# Nanobody variants against YtxJ

The target is bacillithiol system protein YtxJ from Salisediminibacterium halotolerans.

Target sequence: MKMYKLIRQDDLDAMINQHSRFLLYKNSTTCPVSTEAFEEVRSYSEEDEALPVAYLHVQEAREASDYAANYFDVRHKSPQILLVENGSCSWNASHWHITADAIRSVAEK

Starting nanobody, numbered sequentially: EVQLVESGGGLVQPGGSLRLSCAASGRTDSIDLVGWFRQAPGKGRELVASIDVGTGSTYYPDSVEGRFTISRDNAKRMVYLQMNSLRAEDTAVYYCAAIVLLPDGEYDLYWGQGTQVTVSS

Predicted complex (target, then binder):
């Protein structure tokens, strides 16, 4: 239900400190497929058992986005979603592979 | 730039099979994902298969799951769509599409011209 917008590095640190499991969605405002991907992520966030969803827009939060890629050791893509568990990334997907079904599947494990 | 050319479309009876091919040329090392879309008359384009070039991960919507398979030949710079158990509702123009990483770090989307698939008895 709730999506948490991240703008700065500190916002990501707060998410990591407050949640043992959450999703980080990196949105692109210029990539042609991002509208569909964002709708899939929003649809997931509205499910009863959804994990917390943090999101950023890469174009306005480039430093936070770069920090996340380095912190989790996951090559940056946009759009991209990462499953963060205990401060580490355990799964990610990009572009057309970002679907509510895929997110739900990994979140339920 | 990236150019995509589809082939392999045609007329087939229900229950039949076709294999579509997508030949990529140009800056193909910059391709991140390749997908197949279809467009039936009067409808929007629908993704039916996608493959991540780097990881080999694939995606299929429910409407084609189990019947369509996307695969890739890196040496030939080809992406294929194997379509089995074809139905009348699979009739559409099929387009190859690629997500490409640009020099400035942004992504863009390239389309082929399309190939017609007609499933009819």
């Amino acid at each position: 239900m709730k999506m948490y917008k991240l703008i700065r590095q500190d916002d990501l640190d707060a998410m990591i400190n407050q949640h043992s499991r959450f999703l980080l969605y990196k949105n692109s405002t210029t990539c042609p497929v991002s509208t569909e991907a964002f709708e899939e992520v929003r649809s997931y966030s509205e499910e009863d058992e959804a994990l917390p969803v943090a999101y950023l827009h890469v174009q306005e939060a480039r430093e936070a986005s770069d920090y996340a890629a380095n912190y989790f050791d996951v090559r940056h893509k946009s759009p991209q979603i990462l499953l963060v568990e205990n401060g580490s990334c355990s799964w990610n997907a990009s572009h057309w592979h970002i679907t509510a079904d895929a997110i739900r599947s990994v979140a339920e494990k | 730039e990236v150019q995509l050319v589809e082939s392999g479309g045609g007329l087939v009876q229900p229950g039949g099979s076709l294999r579509l091919s997508c030949a990529a040329s140009g800056r193909t090392d910059s391709i991140d994902l390749v997908g197949w879309f279809r467009q039936a008359p009067g409808k929007g384009r629908e993704l039916v298969a996608s493959i991540d070039v780097g990881t080999g991960s694939t995606y299929y919507p429910d409407s084609v799951e189990g019947r369509f398979t996307i695969s890739r030949d890196n040496a030939k710079r080809m992406v294929y769509l194997q379509m089995n158990s074809l139905r009348a509702e699979d009739t559409a123009v099929y387009y190859c599409a690629a997500i490409v990483l640009l020099p400035d770090g942004e992504y863009d989307l390239y389309w082929g011209q399309g190939t017609q698939v007609t499933v009819s008895s």

Every structure and every reported effect on binding comes from computation rather than experiment.

## Ser57Asn + Ala97Phe

Q: How do these CDR2 and CDR3 mutations affect the starting design?

A: Predicted affinity falls sharply, with no reliable binding geometry. Ser57 only grazes the target's His97, while Ala97 rests against its Trp96. A phenyl ring may crowd that tryptophan, although neither mutation is tested alone.

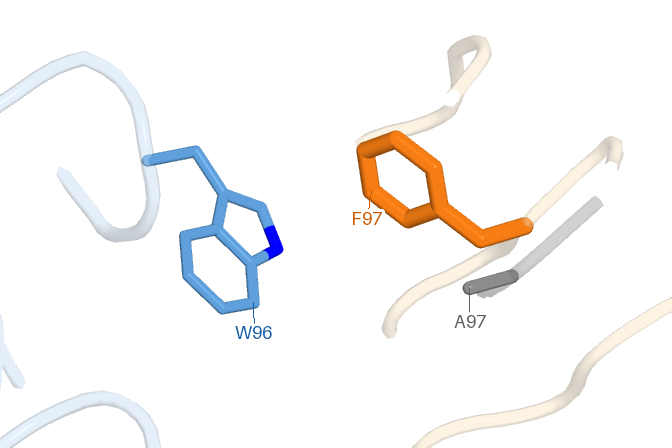
Ala97Phe beside target Trp96, with the old side chain gray, the new one orange and target residues blue. Throughout, dashed lines are the polar contacts of just the one model drawn; only those that persist from model to model count as bonds in the text.

## Ser50Glu + Tyr107Trp

Q: What follows from enlarging one side chain each in CDR2 and CDR3?

A: The variant ranks far worse and cannot be placed confidently. Ser50 touches the target's Trp96 and hydrogen-bonds to its His97; Tyr107 lies against target Cys31, Ser78 and His95. Either replacement could be too bulky.

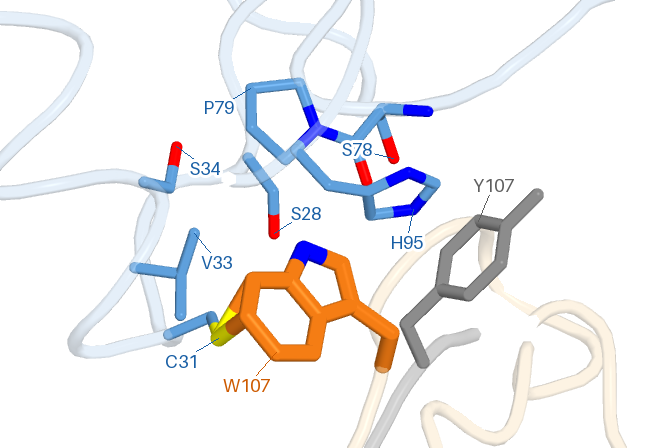
Tyr107Trp near target Cys31, Ser78 and His95.

## Val34Ala + Ser50Ala + Ser57Arg + Glu106Gly

Q: How does this set, spanning all three CDRs, fare?

A: The modelled interaction gets much weaker, and its geometry is uncertain. Val34 and Ser57 are marginal contacts. However, alanine cannot make Ser50's hydrogen bond, and glycine lacks the carboxylate linking Glu106 to target Thr30, Gln59 and Arg62. Those losses plausibly contribute.

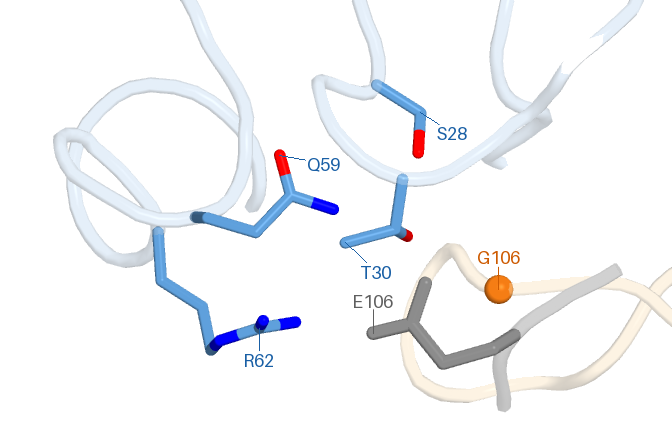
Glu106Gly near target Ser28, Thr30, Gln59 and Arg62.

## Tyr107Pro

Q: What does proline do at this CDR3 position?

A: Predicted affinity increases, and this becomes the working design. Proline keeps tyrosine's contacts with target Cys31 and His95 but releases Ser78, which now forms a backbone-to-backbone hydrogen bond with the binder's Gly105. Leu101 gains contact with target Lys77, and Glu106 bonds to target Ser28.

The compact, rigid ring may let the loop settle closer. That apparently outweighs losing Leu109's contact with target Pro32 and two salt bridges, from Asp52 to target Lys77 and Glu106 to target Arg62.

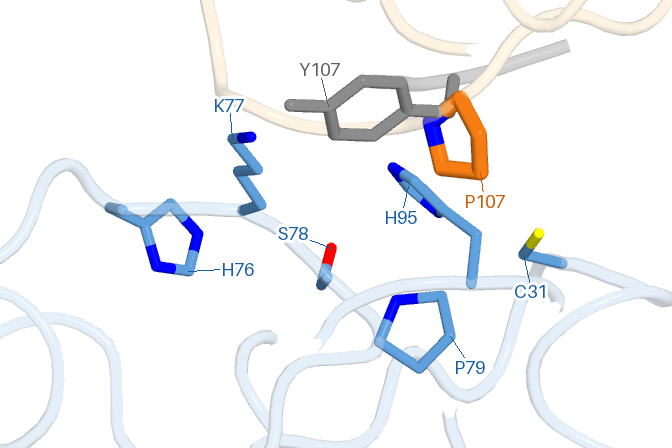
Tyr107Pro near target Cys31, Ser78 and His95.

## Pro107Arg

Q: What happens with arginine at the same position?

A: Predicted affinity decreases steeply, and no dependable complex emerges. A long, flexible, charged side chain probably suits the spot between target Cys31 and His95 poorly, and proline's backbone constraint is gone. Pro107 stays.

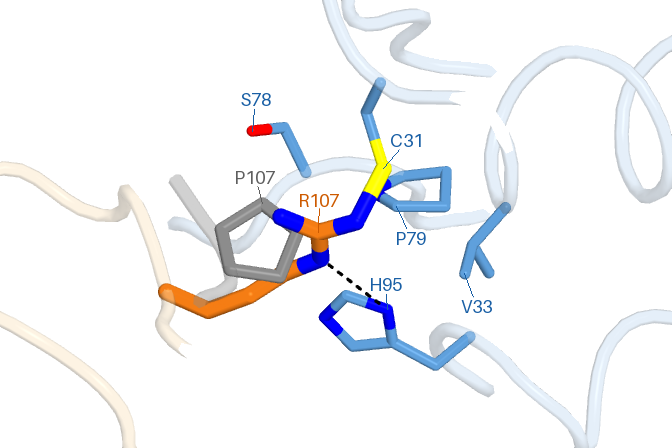
Pro107Arg near target Cys31, Val33 and His95.

## Ile99Leu + Gly105His

Q: How does the working design respond to this CDR3 pair?

A: The modelled interaction weakens greatly. Leucine keeps Ile99's contacts with target His95 and Trp96 but misses Val33. Histidine merely brushes target Thr30, abandoning Gly105's bonds to Ser78, and Glu106 loses three hydrogen-bond partners. Salt bridges gained by Asp52 and Asp104 do not compensate. The loop may need glycine's backbone freedom, though the two effects are not separated.

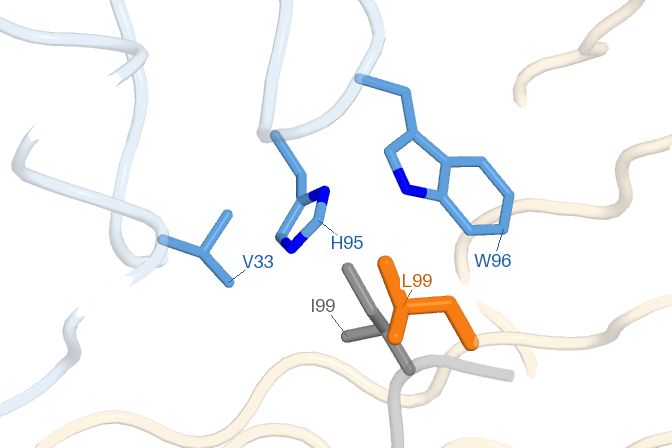
Ile99Leu beside target Val33, His95 and Trp96.

## Asp32Glu + Leu33Phe + Ile99Val + Glu106Gln

Q: What is the effect of these chemically modest swaps in CDR1 and CDR3?

A: Together they rank far worse, leaving the binder's placement unresolved. Asp32 forms a salt bridge with target Lys77 and a hydrogen bond with His95. Leu33 and Ile99 both meet target His95 and Trp96, and Glu106 bonds to target Ser28, Gln59 and Ser78. Changing length, shape or charge at so many contacts may disrupt the fit.

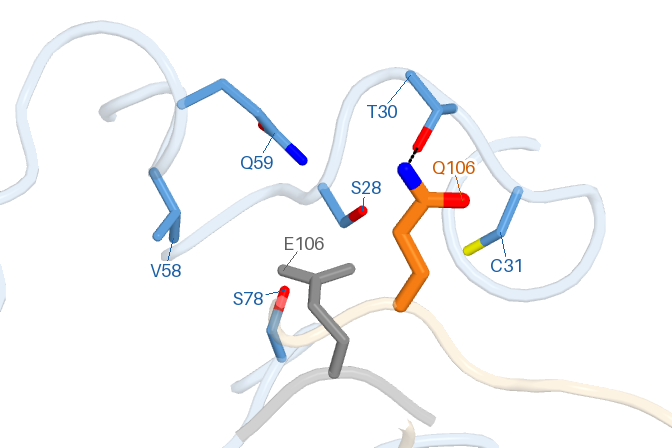
Glu106Gln near target Ser28, Gln59 and Ser78.

## Val34Met + Ile51Tyr + Gly105Gln + Glu106Thr

Q: Where does this combination across the three CDRs rank?

A: It ranks far below the working design, without a trustworthy model of the complex. Val34 and Ile51 hardly reach the target, so larger replacements might disturb the nanobody's own packing. The other mutations replace both residues that bond to target Ser78. No single cause can be assigned.

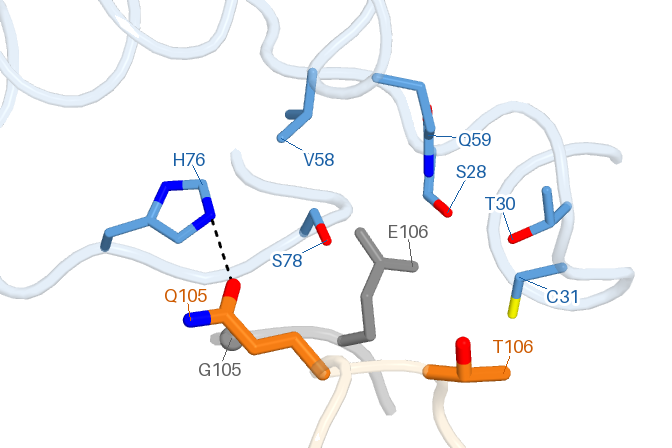
Glu106Thr + Gly105Gln near target Ser28, Gln59 and Ser78.

## Asp29Phe + Leu33Pro

Q: What do these CDR1 mutations do?

A: Predicted affinity falls a long way. Position 29 has no persistent target contact either way. Proline retains Leu33's contacts with target His95 and Trp96 but loses His97. In CDR3, Gly105 and Glu106 lose bonds to target Ser78, and Pro107 leaves target His95. The two earlier salt bridges return, yet apparently cannot offset the poorer fit.

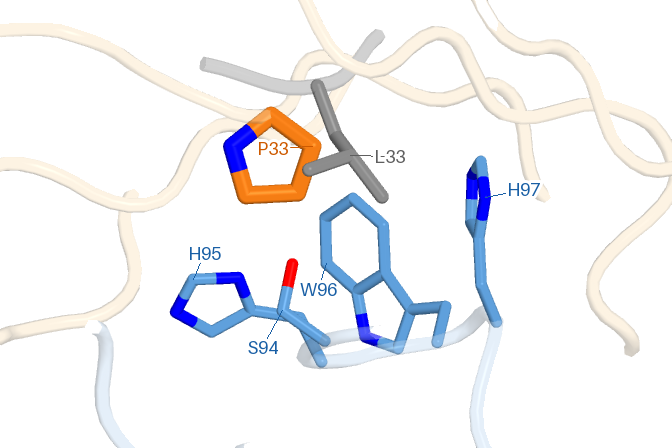
Leu33Pro beside target His95, Trp96 and His97.

## Leu33Gln + Leu109Pro

Q: What results from glutamine in CDR1 and proline in CDR3?

A: The modelled interaction gets stronger, and both mutations enter the working design. Gln33 preserves leucine's contacts with target His95, Trp96 and His97, while adding hydrogen bonds to Ser94 and to the backbone of Ser94 and Trp96. Its amide can satisfy polar groups that leucine cannot. Pro109 gives up Leu109's contact with target Trp96, and its own contribution is unclear.

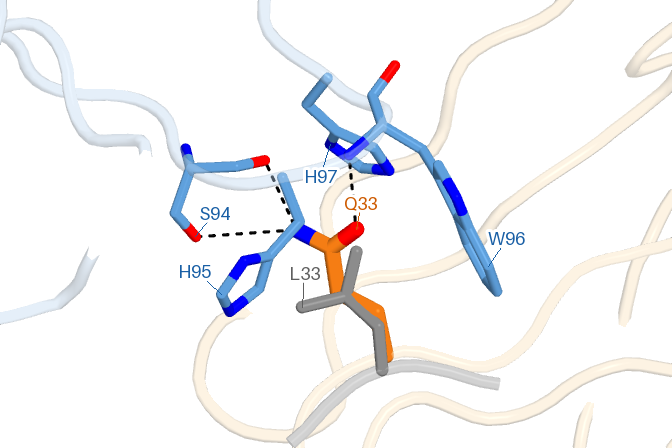
Leu33Gln beside target Ser94, His95, Trp96 and His97.

## Ser57Thr

Q: Does an extra methyl group in CDR2 matter?

A: Predicted affinity is essentially unchanged. Threonine meets target His97 more fully than serine does, but this peripheral contact seems to add little. The working design keeps serine.

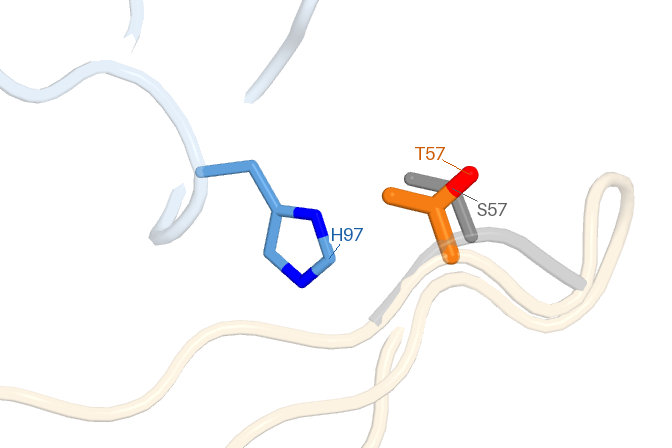
Ser57Thr beside target His97.

## Gln33Leu

Q: What happens when leucine returns while Pro109 remains?

A: Predicted affinity decreases, so Gln33 stays. Leucine still touches target His95, Trp96 and His97, but the amide's hydrogen bonds vanish. Ile99 also loses target Val33, and Gly105 and Glu106 each lose a hydrogen bond. This reversal isolates glutamine's benefit, which probably comes from polar anchoring.

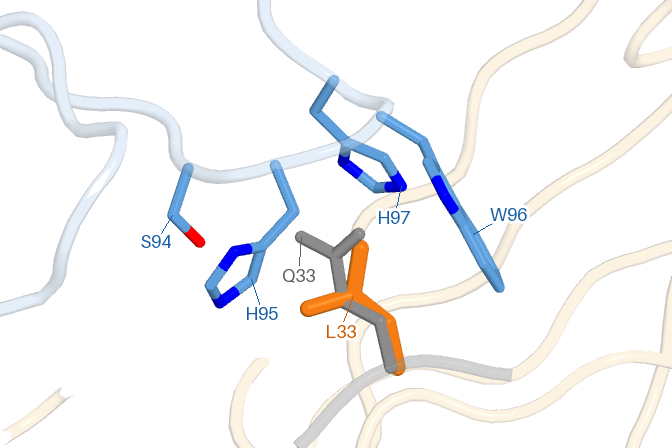
Gln33Leu beside target Ser94, His95, Trp96 and His97.

## Ser57Thr + Tyr59Ile + Ala98Met + Asp104Ser

Q: How does this group of CDR2 and CDR3 mutations compare?

A: Predicted affinity rises, and all four join the working design. Ile59 keeps tyrosine's contact with target His97 but drops Thr99. Positions 57, 98 and 104 remain marginal contacts. Ser50 and Asp52 now nestle against target His97, with Asp52 adding a hydrogen bond involving backbone, while Asp32, Ile99 and Gly105 each shed an interaction.

Closer seating of CDR2 may explain the gain. No mutation earns individual credit, and Ser57Thr alone was neutral.

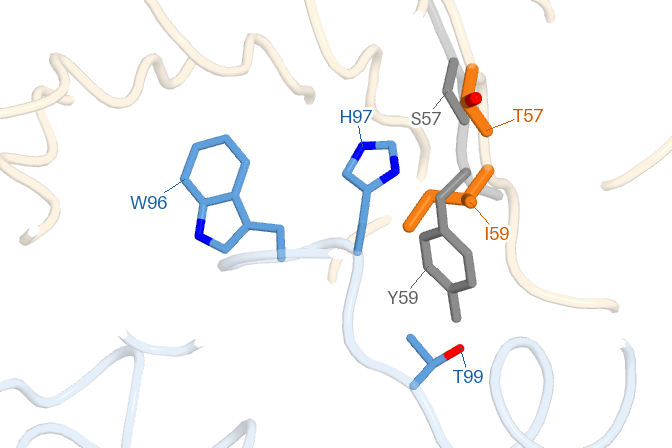
Tyr59Ile + Ser57Thr near target Trp96, His97 and Thr99.

## Asp32Ser

Q: What does removing this CDR1 charge do?

A: The variant ranks about the same, and Asp32 is retained. Serine loses both the salt bridge to target Lys77 and the hydrogen bond to His95, while Gly105 gains a backbone hydrogen bond with that histidine. This may compensate, or the salt bridge may be worth little against competing water.

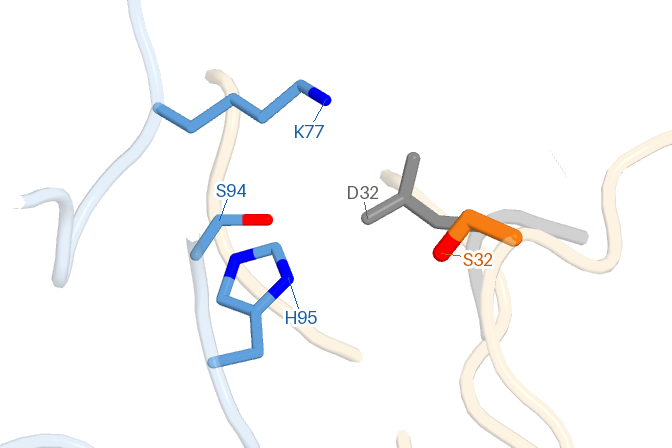
Asp32Ser near target Lys77, Ser94 and His95.

## Gln33Val + Asp52Glu + Thr57Ser + Pro107Phe

Q: What comes of changing these positions together?

A: The modelled interaction becomes far weaker. Valine loses Gln33's hydrogen bonds and its contact with target His97. Glu52 adds a bond to target Ser94, and position 57 stays peripheral. Phe107 leaves target Cys31 and Val33 for Lys77, Ser78, Pro79 and Ser94, keeping His95. Its broader contact does not rescue the variant, and losing Gln33 and Pro107 probably matters most.

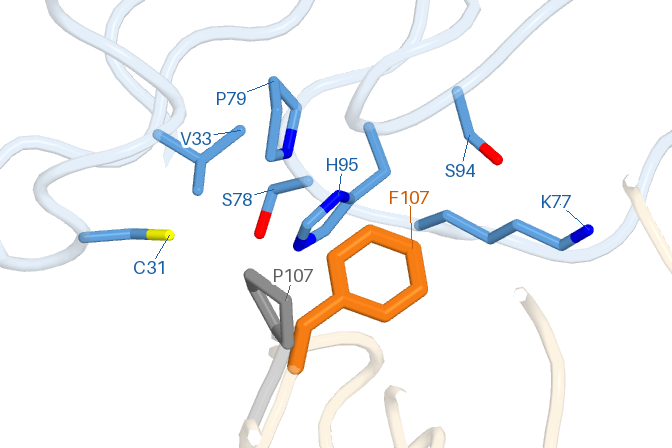
Pro107Phe near target Cys31, Val33, Lys77, Ser78 and His95.

## Asp29Phe

Q: What does this CDR1 mutation do by itself?

A: Predicted affinity holds about level, and Asp29 stays. Neither side chain makes lasting contact with the target. This suggests that Leu33Pro drove the earlier pair's decline, although the background has since changed.

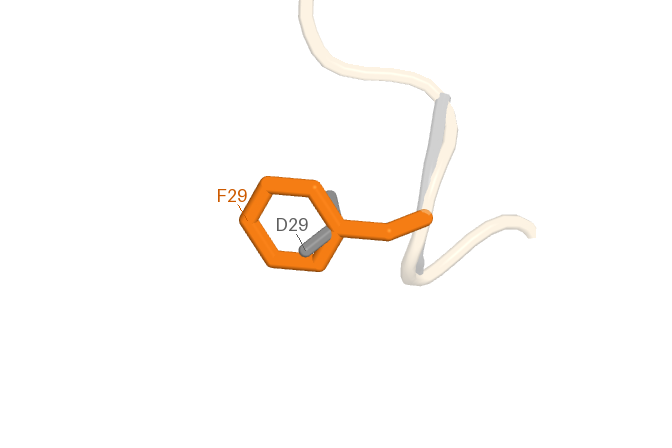
Asp29Phe, with no target residue close enough to be drawn.

## The overall best design

The best design carries Leu33Gln + Ser57Thr + Tyr59Ile + Ala98Met + Asp104Ser + Tyr107Pro + Leu109Pro. It ranks far better than the start, with a confidently predicted interface.

Its sequence: EVQLVESGGGLVQPGGSLRLSCAASGRTDSIDQVGWFRQAPGKGRELVASIDVGTGTTIYPDSVEGRFTISRDNAKRMVYLQMNSLRAEDTAVYYCAMIVLLPSGEPDPYWGQGTQVTVSS

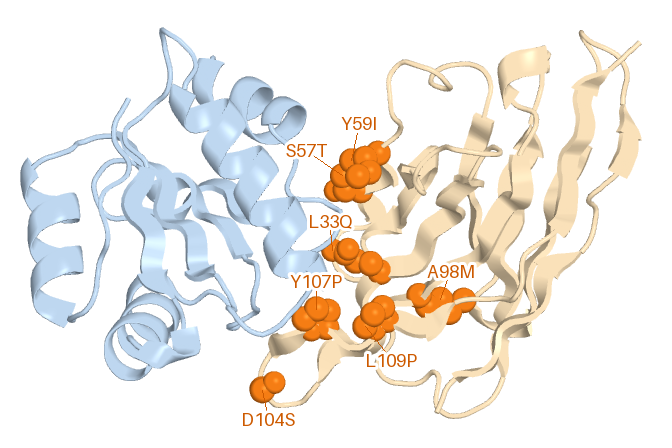
The whole final complex, with the target pale blue, the binder pale orange and side chains that differ from the start as orange spheres.

## What this target wants from a binder

The predictions favor a close fit around target Ser94, His95, Trp96 and His97. Binder position 33 does best with glutamine, which combines packing with hydrogen bonds to the target backbone. Nonpolar Phe37, Ala97 and Ile99 meet target Trp96, while small polar Ser50 and Asp52 join Ile59 around target His97.

In CDR3, the models favor compact Pro107 against target Cys31, Val33 and His95, with Gly105 bonding backbone to backbone with target Ser78 and Leu101 touching target Lys77. Binder positions 29, 32 and 57 tolerate the single mutations tried.

The predictions disfavor leucine at binder position 33 and arginine at 107. Proline or valine at 33, extra bulk at 50, 97 or 105, and replacing Glu106 also look risky, though only combinations test them. Salt bridges appear to count for less than well-seated loops and hydrogen bonds to the target's backbone.